The target was the Ribonuclease P protein component from Bacteria.

Target sequence: MAASGAFTLGKEERLCSRMLIDRLFKGSGSRSLSAYPLRAVYMQIESDGQGPQVQMLVSVPKKCFKRAVKRNRVKRQVREAFRKNKQKLTERMASTTDKAVVVAFIWLDGKLYSSASVEAQVCNLLERMGERL

Starting minibinder sequence: EEEDEEDSKEFAEIDKLFDRLDELLEKLSRRVEEGKGSEDSEEEEEKLRKASRMLYSILYYFISGDLDNYSIINLLDYAIKVVKALLQ

Folding the sequences together gives this model.
Amino acid sequence: MAASGAFTLGKEERLCSRMLIDRLFKGSGSRSLSAYPLRAVYMQIESDGQGPQVQMLVSVPKKCFKRAVKRNRVKRQVREAFRKNKQKLTERMASTTDKAVVVAFIWLDGKLYSSASVEAQVCNLLERMGERL
Amino acid sequence: EEEDEEDSKEFAEIDKLFDRLDELLEKLSRRVEEGKGSEDSEEEEEKLRKASRMLYSILYYFISGDLDNYSIINLLDYAIKVVKALLQ
Repeated sequence: MAASGAFTLGKEERLCSRMLIDRLFKGSGSRSLSAYPLRAVYMQIESDGQGPQVQMLVSVPKKCFKRAVKRNRVKRQVREAFRKNKQKLTERMASTTDKAVVVAFIWLDGKLYSSASVEAQVCNLLERMGERL
Repeated sequence: EEEDEEDSKEFAEIDKLFDRLDELLEKLSRRVEEGKGSEDSEEEEEKLRKASRMLYSILYYFISGDLDNYSIINLLDYAIKVVKALLQ
């Protein structure tokens, strides 16, 4: 996977490491929260302060939407909501430079929701994750 | 679109079952933390690792699409029973 271009958007905050994804879903140190139709799975990892405070991915399973257009629409909605509201989580982390958070947002419904509704649920999850760190 | 509505009921049930399993895992985690340093500490930690692996493996199968929703529900029901037994 070649991510060498300056035009790769969001790669610092996009969870791409297979090792970290595998750790997240192995469950050691992972926790989860629901704000239906989203579920967040997250864990804290050690950080040297050089990388992003939070890395995230969005998973929209094919069983939820058979058409890629719908899955990509949901992914965009969740990413935009995260981008706009990530401070709700990161402000709780400002006093620590040796920890970072990895989170997967998993979609669990077969219907589309408004961007406002998706943003409300993402905000709910970010606030609750921050409270439980 | 009626199929979409029925699927939404299944998805909502799956989410609720994950929540129940999460609650049980939190109980087990607290017990493990309280028992650190005890003679049984390592055995209790293994119970927690087993329970956690069950939850996140089922979630991974949900994401991958390898199993249908009814199979996921059955696995979650089984995992809940197993973790309840571990908590006894």

All structures and binding effects described here were computed, not measured.

The first candidate carried Asp22→Asn + Arg49→Gln + Tyr56→Phe, and its predicted binding improved. On the binder's second helix, Phe56 kept the tyrosine's contacts with target Phe25, Gly27, Ser30 and Val41 and added Arg31 and Ser32, perhaps settling better without the hydroxyl. On the first helix, Asn22 gave up a salt bridge to target Arg39 and hydrogen-bonded to the backbone of target Ser32. Gln49 only grazed target Ser28. No replacement could be credited alone, and all three entered the template, the best design so far.

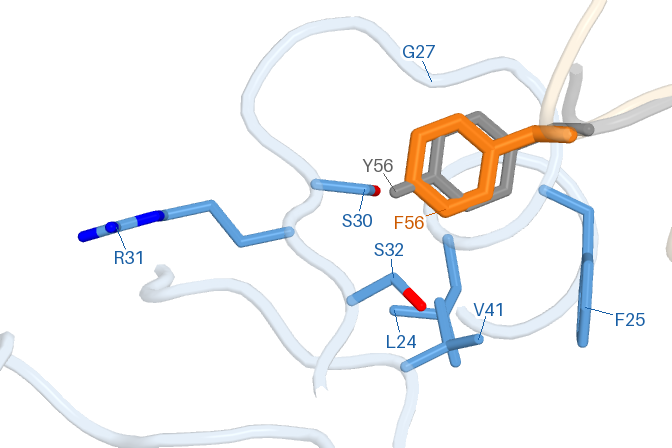
Tyr56→Phe beside target Phe25, Arg31, Ser32 and Val41, with the old side chain gray, the new one orange and target residues blue. Here and below, any dashes link polar atoms that lie close in one sampled model; the text goes by what most predictions agree on, which may be fewer bonds.

Engineered into the template, Phe11→Met + Ile63→Leu + Asp68→Pro greatly loosened predicted binding. First-helix Met11 lacked the ring's contacts with target Asp109 and Gly110, and binder Tyr60 left target Phe25. Positions 63 and 68 kept their partners, making the lost aromatic surface a plausible but unproven cause.

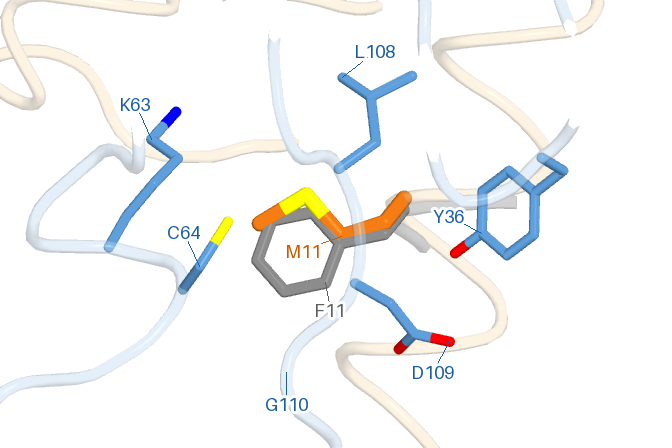
Phe11→Met with target Lys63, Cys64, Leu108, Asp109 and Gly110.

The Arg53→Tyr candidate was predicted to bind about as strongly as the template and was not kept. Either side chain at this second-helix position merely brushed target Lys26.

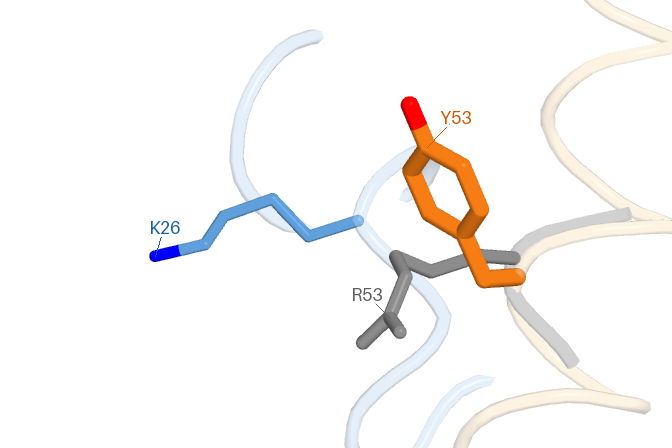
Arg53→Tyr near target Lys26.

Asp19→Leu + Glu26→Gly + Phe56→Trp, applied to the template, yielded a far looser predicted binder. It could not be placed reliably on the target, so its contacts offered no explanation. Removing Asp19's salt bridge to target Arg39, putting flexible glycine in a helix or enlarging the ring at 56 could each have contributed.

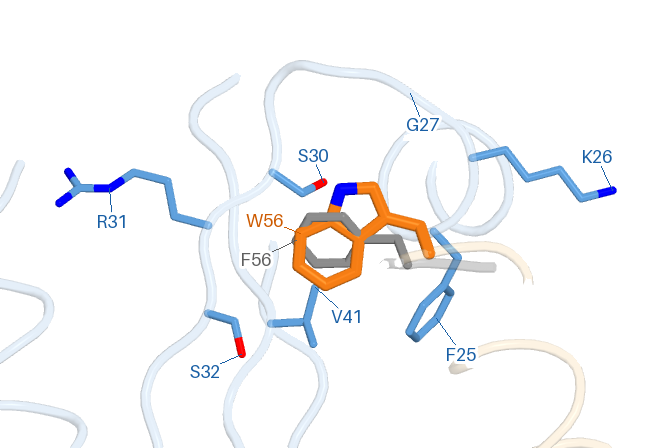
Phe56→Trp with target Phe25, Gly27, Ser30 and Val41.

The modelled interaction between the target and the Ser8→Trp + Asn22→Ser + Phe62→Val candidate suffered badly. Second-helix Phe62 had rested against target Pro61, Lys63 and Leu108, a patch the shorter valine hardly reached. Ser22 lost the hydrogen bond to target Ser32, while Trp8 exchanged one to target Asp109 for one to the Gly110 backbone. Reduced packing at 62 was a likely contributor.

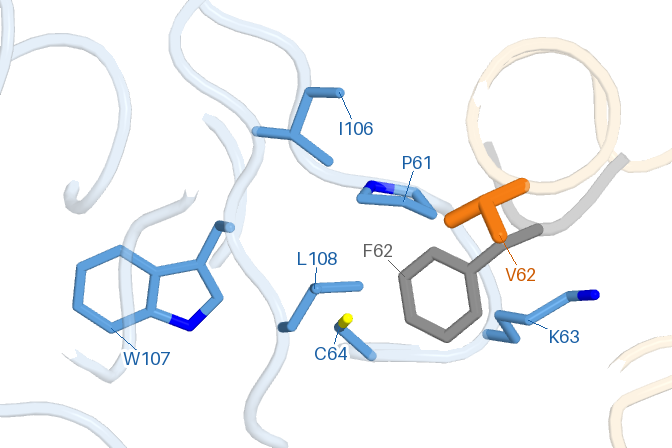
Phe62→Val with target Pro61, Lys63 and Leu108.

With Ser8→Gln + Gln49→Glu + Asn69→Leu, predicted binding was impaired. Gln8 still hydrogen-bonded to target Asp109 and also reached Lys111, but nonpolar Leu69, on the third helix, could only lean on target Lys63 where asparagine had hydrogen-bonded. Binder Ser52 and Phe56 also lost hold of target Gly27, so the cause may have been spread out.

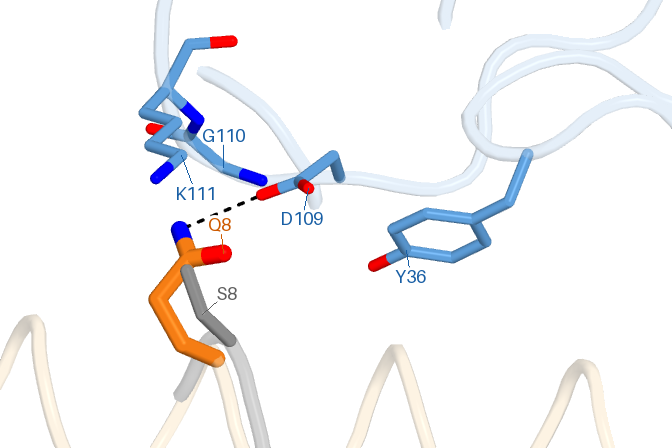
Ser8→Gln with target Asp109, Gly110 and Lys111.

Built into the template, Phe11→Tyr + Asp15→Glu + Ile63→Val roughly preserved predicted binding. Tyr11 retained the ring's packing and added a hydrogen bond to the backbone of target Lys63. Glu15 still paired with target Arg39, and Val63 traded target Phe25 for Ser59. These conservative replacements seemed tolerated, but none was carried forward.

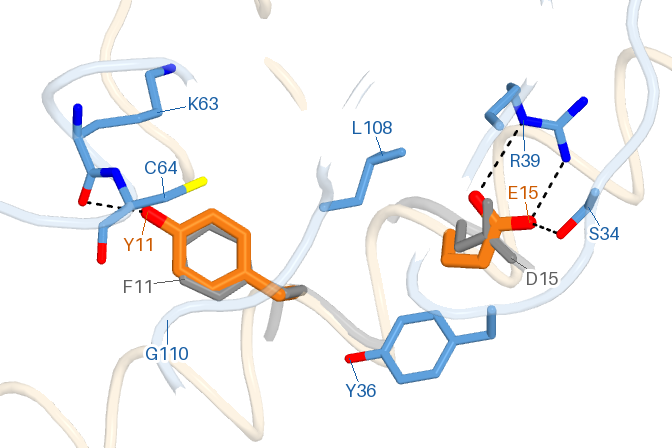
Phe11→Tyr + Asp15→Glu with target Ser34, Tyr36, Arg39 and Lys63.

The Leu59→Gly candidate was computed to bind far less strongly than the template. From the second helix, leucine had covered target Phe25, Arg39 and Ile106, whereas glycine scarcely met Phe25. This lone replacement showed that the position mattered, probably through hydrophobic packing, although glycine may also have destabilized the helix.

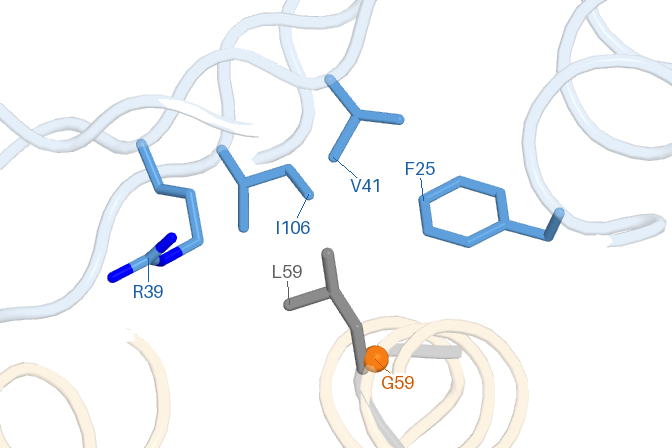
Leu59→Gly with target Phe25, Arg39, Val41 and Ile106.

Asn22→Asp + Phe62→Ile + Asn69→Leu yielded a looser predicted binder. Ile62 held target Leu108 but lost Pro61 and Lys63, and Leu69 again forfeited a hydrogen bond. Asp22 regained its salt bridge to target Arg39 while binder Asp15 lost its own, suggesting that the added acid merely displaced another partner.

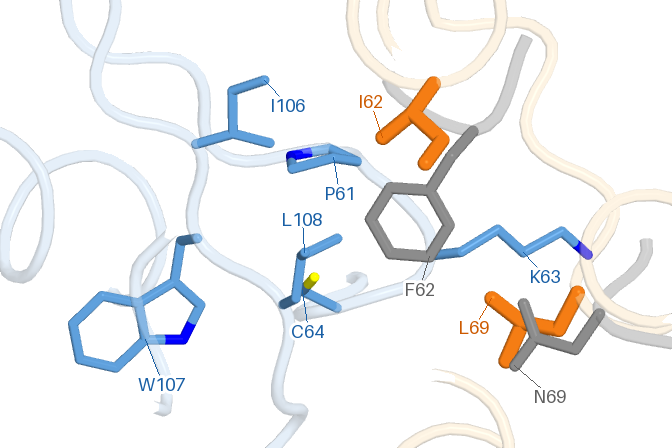
Phe62→Ile + Asn69→Leu with target Pro61, Lys63 and Leu108.

The computed interaction with the Asp15→Ala + Phe18→Met + Asp68→Ser candidate was essentially unaffected, and the template stood. Ala15 stayed against target Tyr36 but lost the polar links to Ser34 and Arg39. Met18 lay along target Arg39 as phenylalanine had. Binder Asp19 picked up a hydrogen bond to target Ser34, which may have compensated.

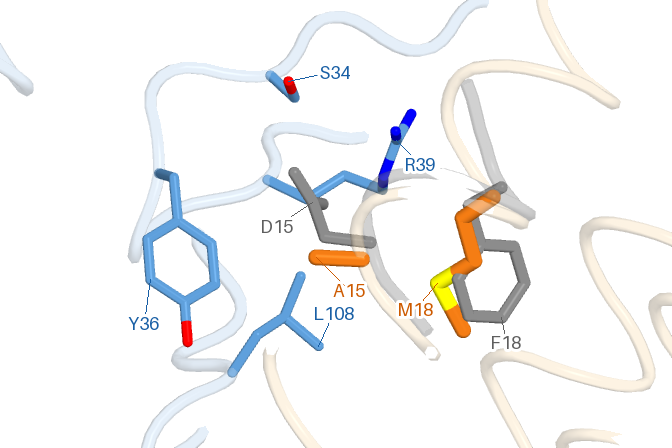
Asp15→Ala + Phe18→Met with target Ser34, Tyr36 and Arg39.

Binding-wise, the Phe62→Tyr candidate was predicted to be improved. The ring kept target Pro61, Lys63 and Leu108 and added Ile106, and the residue now hydrogen-bonded to the backbone of target Trp107. The hydroxyl presumably supplied a polar anchor at no cost to the ring's packing, outweighing losses such as binder Asn69's hydrogen bond to target Lys63. This candidate became the template.

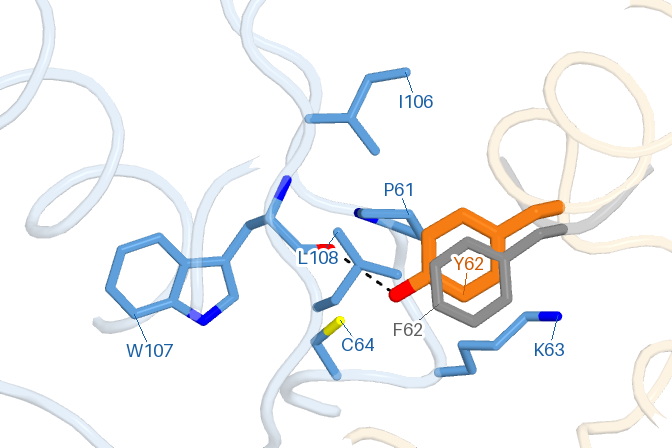
Phe62→Tyr with target Pro61, Lys63, Ile106, Trp107 and Leu108.

Introduced into the new template, Ile63→Met left predicted binding about level and was not adopted. At the end of the second helix, methionine kept target Phe25 and Ser59 but lost Ile106, a contact that appeared dispensable here.

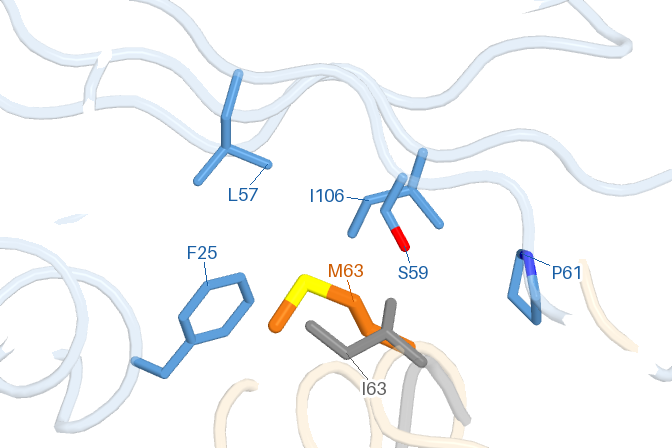
Ile63→Met with target Phe25, Ser59 and Ile106.

The Gln49→Glu + Phe56→Ile + Asp68→Glu candidate was predicted to bind much less strongly than the template. Ile56 retained only target Phe25 and Ser30, and binder Asn22 and Ser52 lost their hydrogen bonds to the target backbone. Both glutamates remained peripheral, which suggested, without proving, that a branched side chain could not stand in for the flat ring.

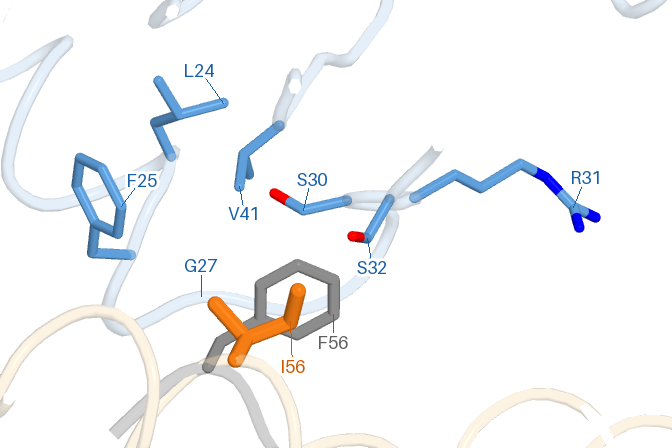
Phe56→Ile with target Phe25, Gly27, Ser30, Ser32 and Val41.

Tyr62→Ile, applied alone, yielded a looser predicted binder. Isoleucine touched target Pro61 and Leu108 but gave up Lys63, Ile106 and the hydrogen bond to Trp107. Together with the earlier valine and isoleucine candidates, this implied that the patch favored an aromatic ring's reach over hydrophobicity alone.

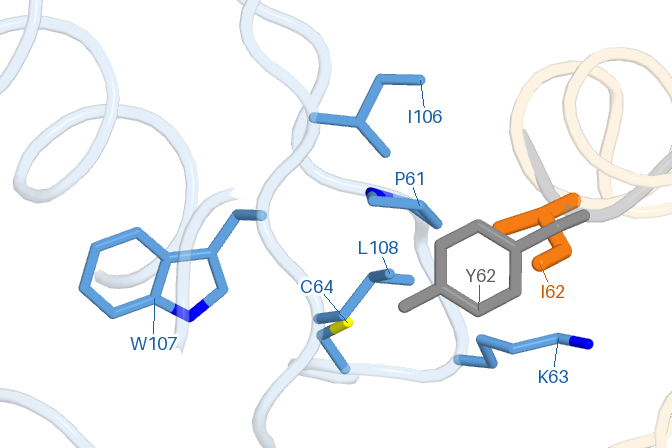
Tyr62→Ile with target Pro61, Ile106, Trp107 and Leu108.

The modelled interaction with the Ser29→Arg candidate was little affected, so serine stayed. This first-helix position had made no lasting contact, whereas arginine lay against target Arg31. Repulsion between the positive charges may have offset that packing and a new salt bridge from binder Glu26 to target Arg31.

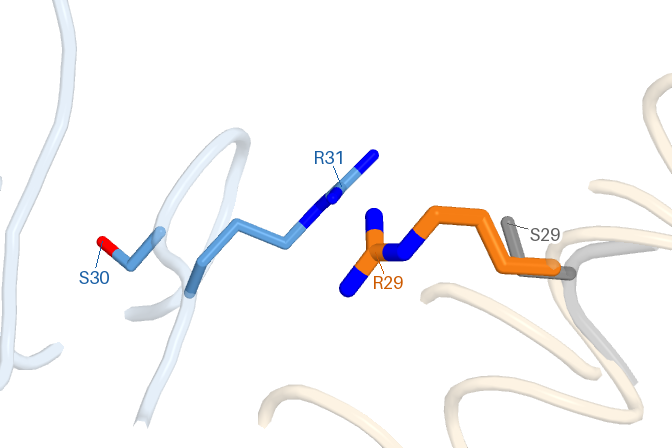
Ser29→Arg with target Ser30 and Arg31.

For Tyr70→Gln, predicted binding was essentially unchanged, and the template was retained. Neither residue at this third-helix position engaged the target consistently.

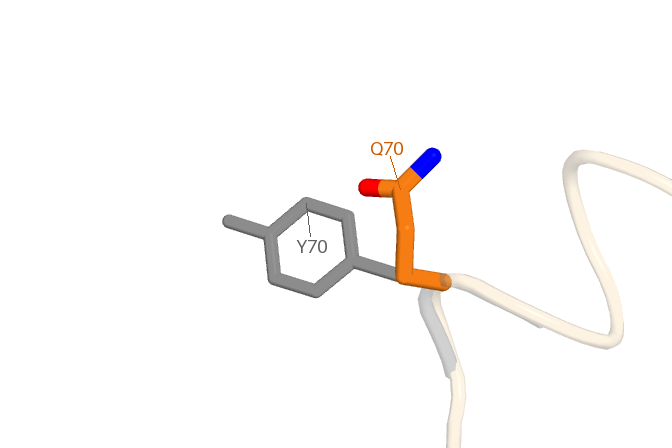
Tyr70→Gln, with no target residue near enough to draw.

Engineered into the template, Leu48→Phe roughly preserved predicted binding and was not kept. Like the leucine, the larger ring found no lasting target partner from this second-helix site.

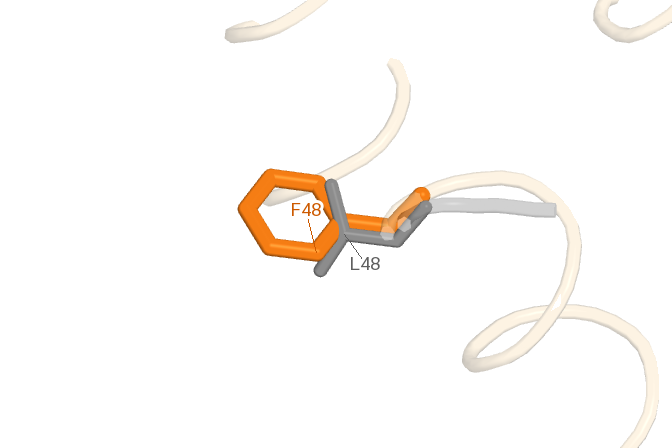
Leu48→Phe, with no target residue within drawing range.

The best design overall carried Asp22→Asn + Arg49→Gln + Tyr56→Phe + Phe62→Tyr. It was predicted to bind better than the starting design, through a confidently modelled interface.

Final sequence: EEEDEEDSKEFAEIDKLFDRLNELLEKLSRRVEEGKGSEDSEEEEEKLQKASRMLFSILYYYISGDLDNYSIINLLDYAIKVVKALLQ

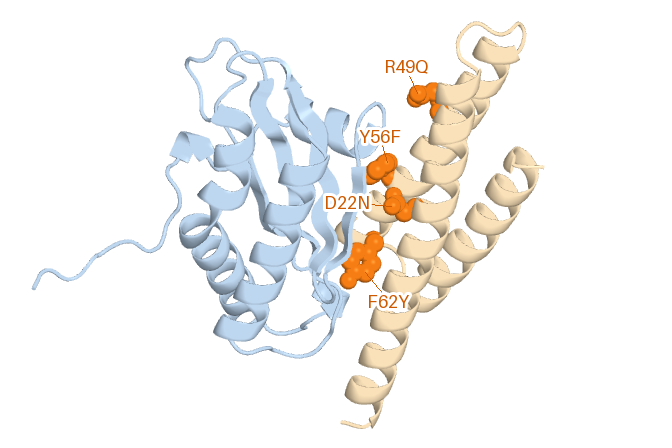
The whole final complex, with the target pale blue, the binder pale orange and side chains that differ from the start as orange spheres.

The predictions favored a second helix presenting large side chains to the target's hydrophobic surface. Leu59 sat against target Phe25, and Tyr62 combined packing around target Pro61 and Leu108 with a hydrogen bond to the Trp107 backbone; single replacements supported both. Evidence for Phe56 across target Phe25 and Val41, and for phenylalanine or tyrosine at first-helix position 11, came only from combined replacements.

Around this core, the favored design hydrogen-bonded to the target backbone through Asn22 and Ser52 and met target Arg39 with Asp15 and Asp19, though the acid at 15 seemed expendable. Binder position 63 accepted valine or methionine, and the replacements tried at 29, 48, 53 and 70 offered no clear gain. The predictions argued against glycine at 59, branched aliphatic residues at 62 and, less certainly, isoleucine or tryptophan at 56 and methionine at 11.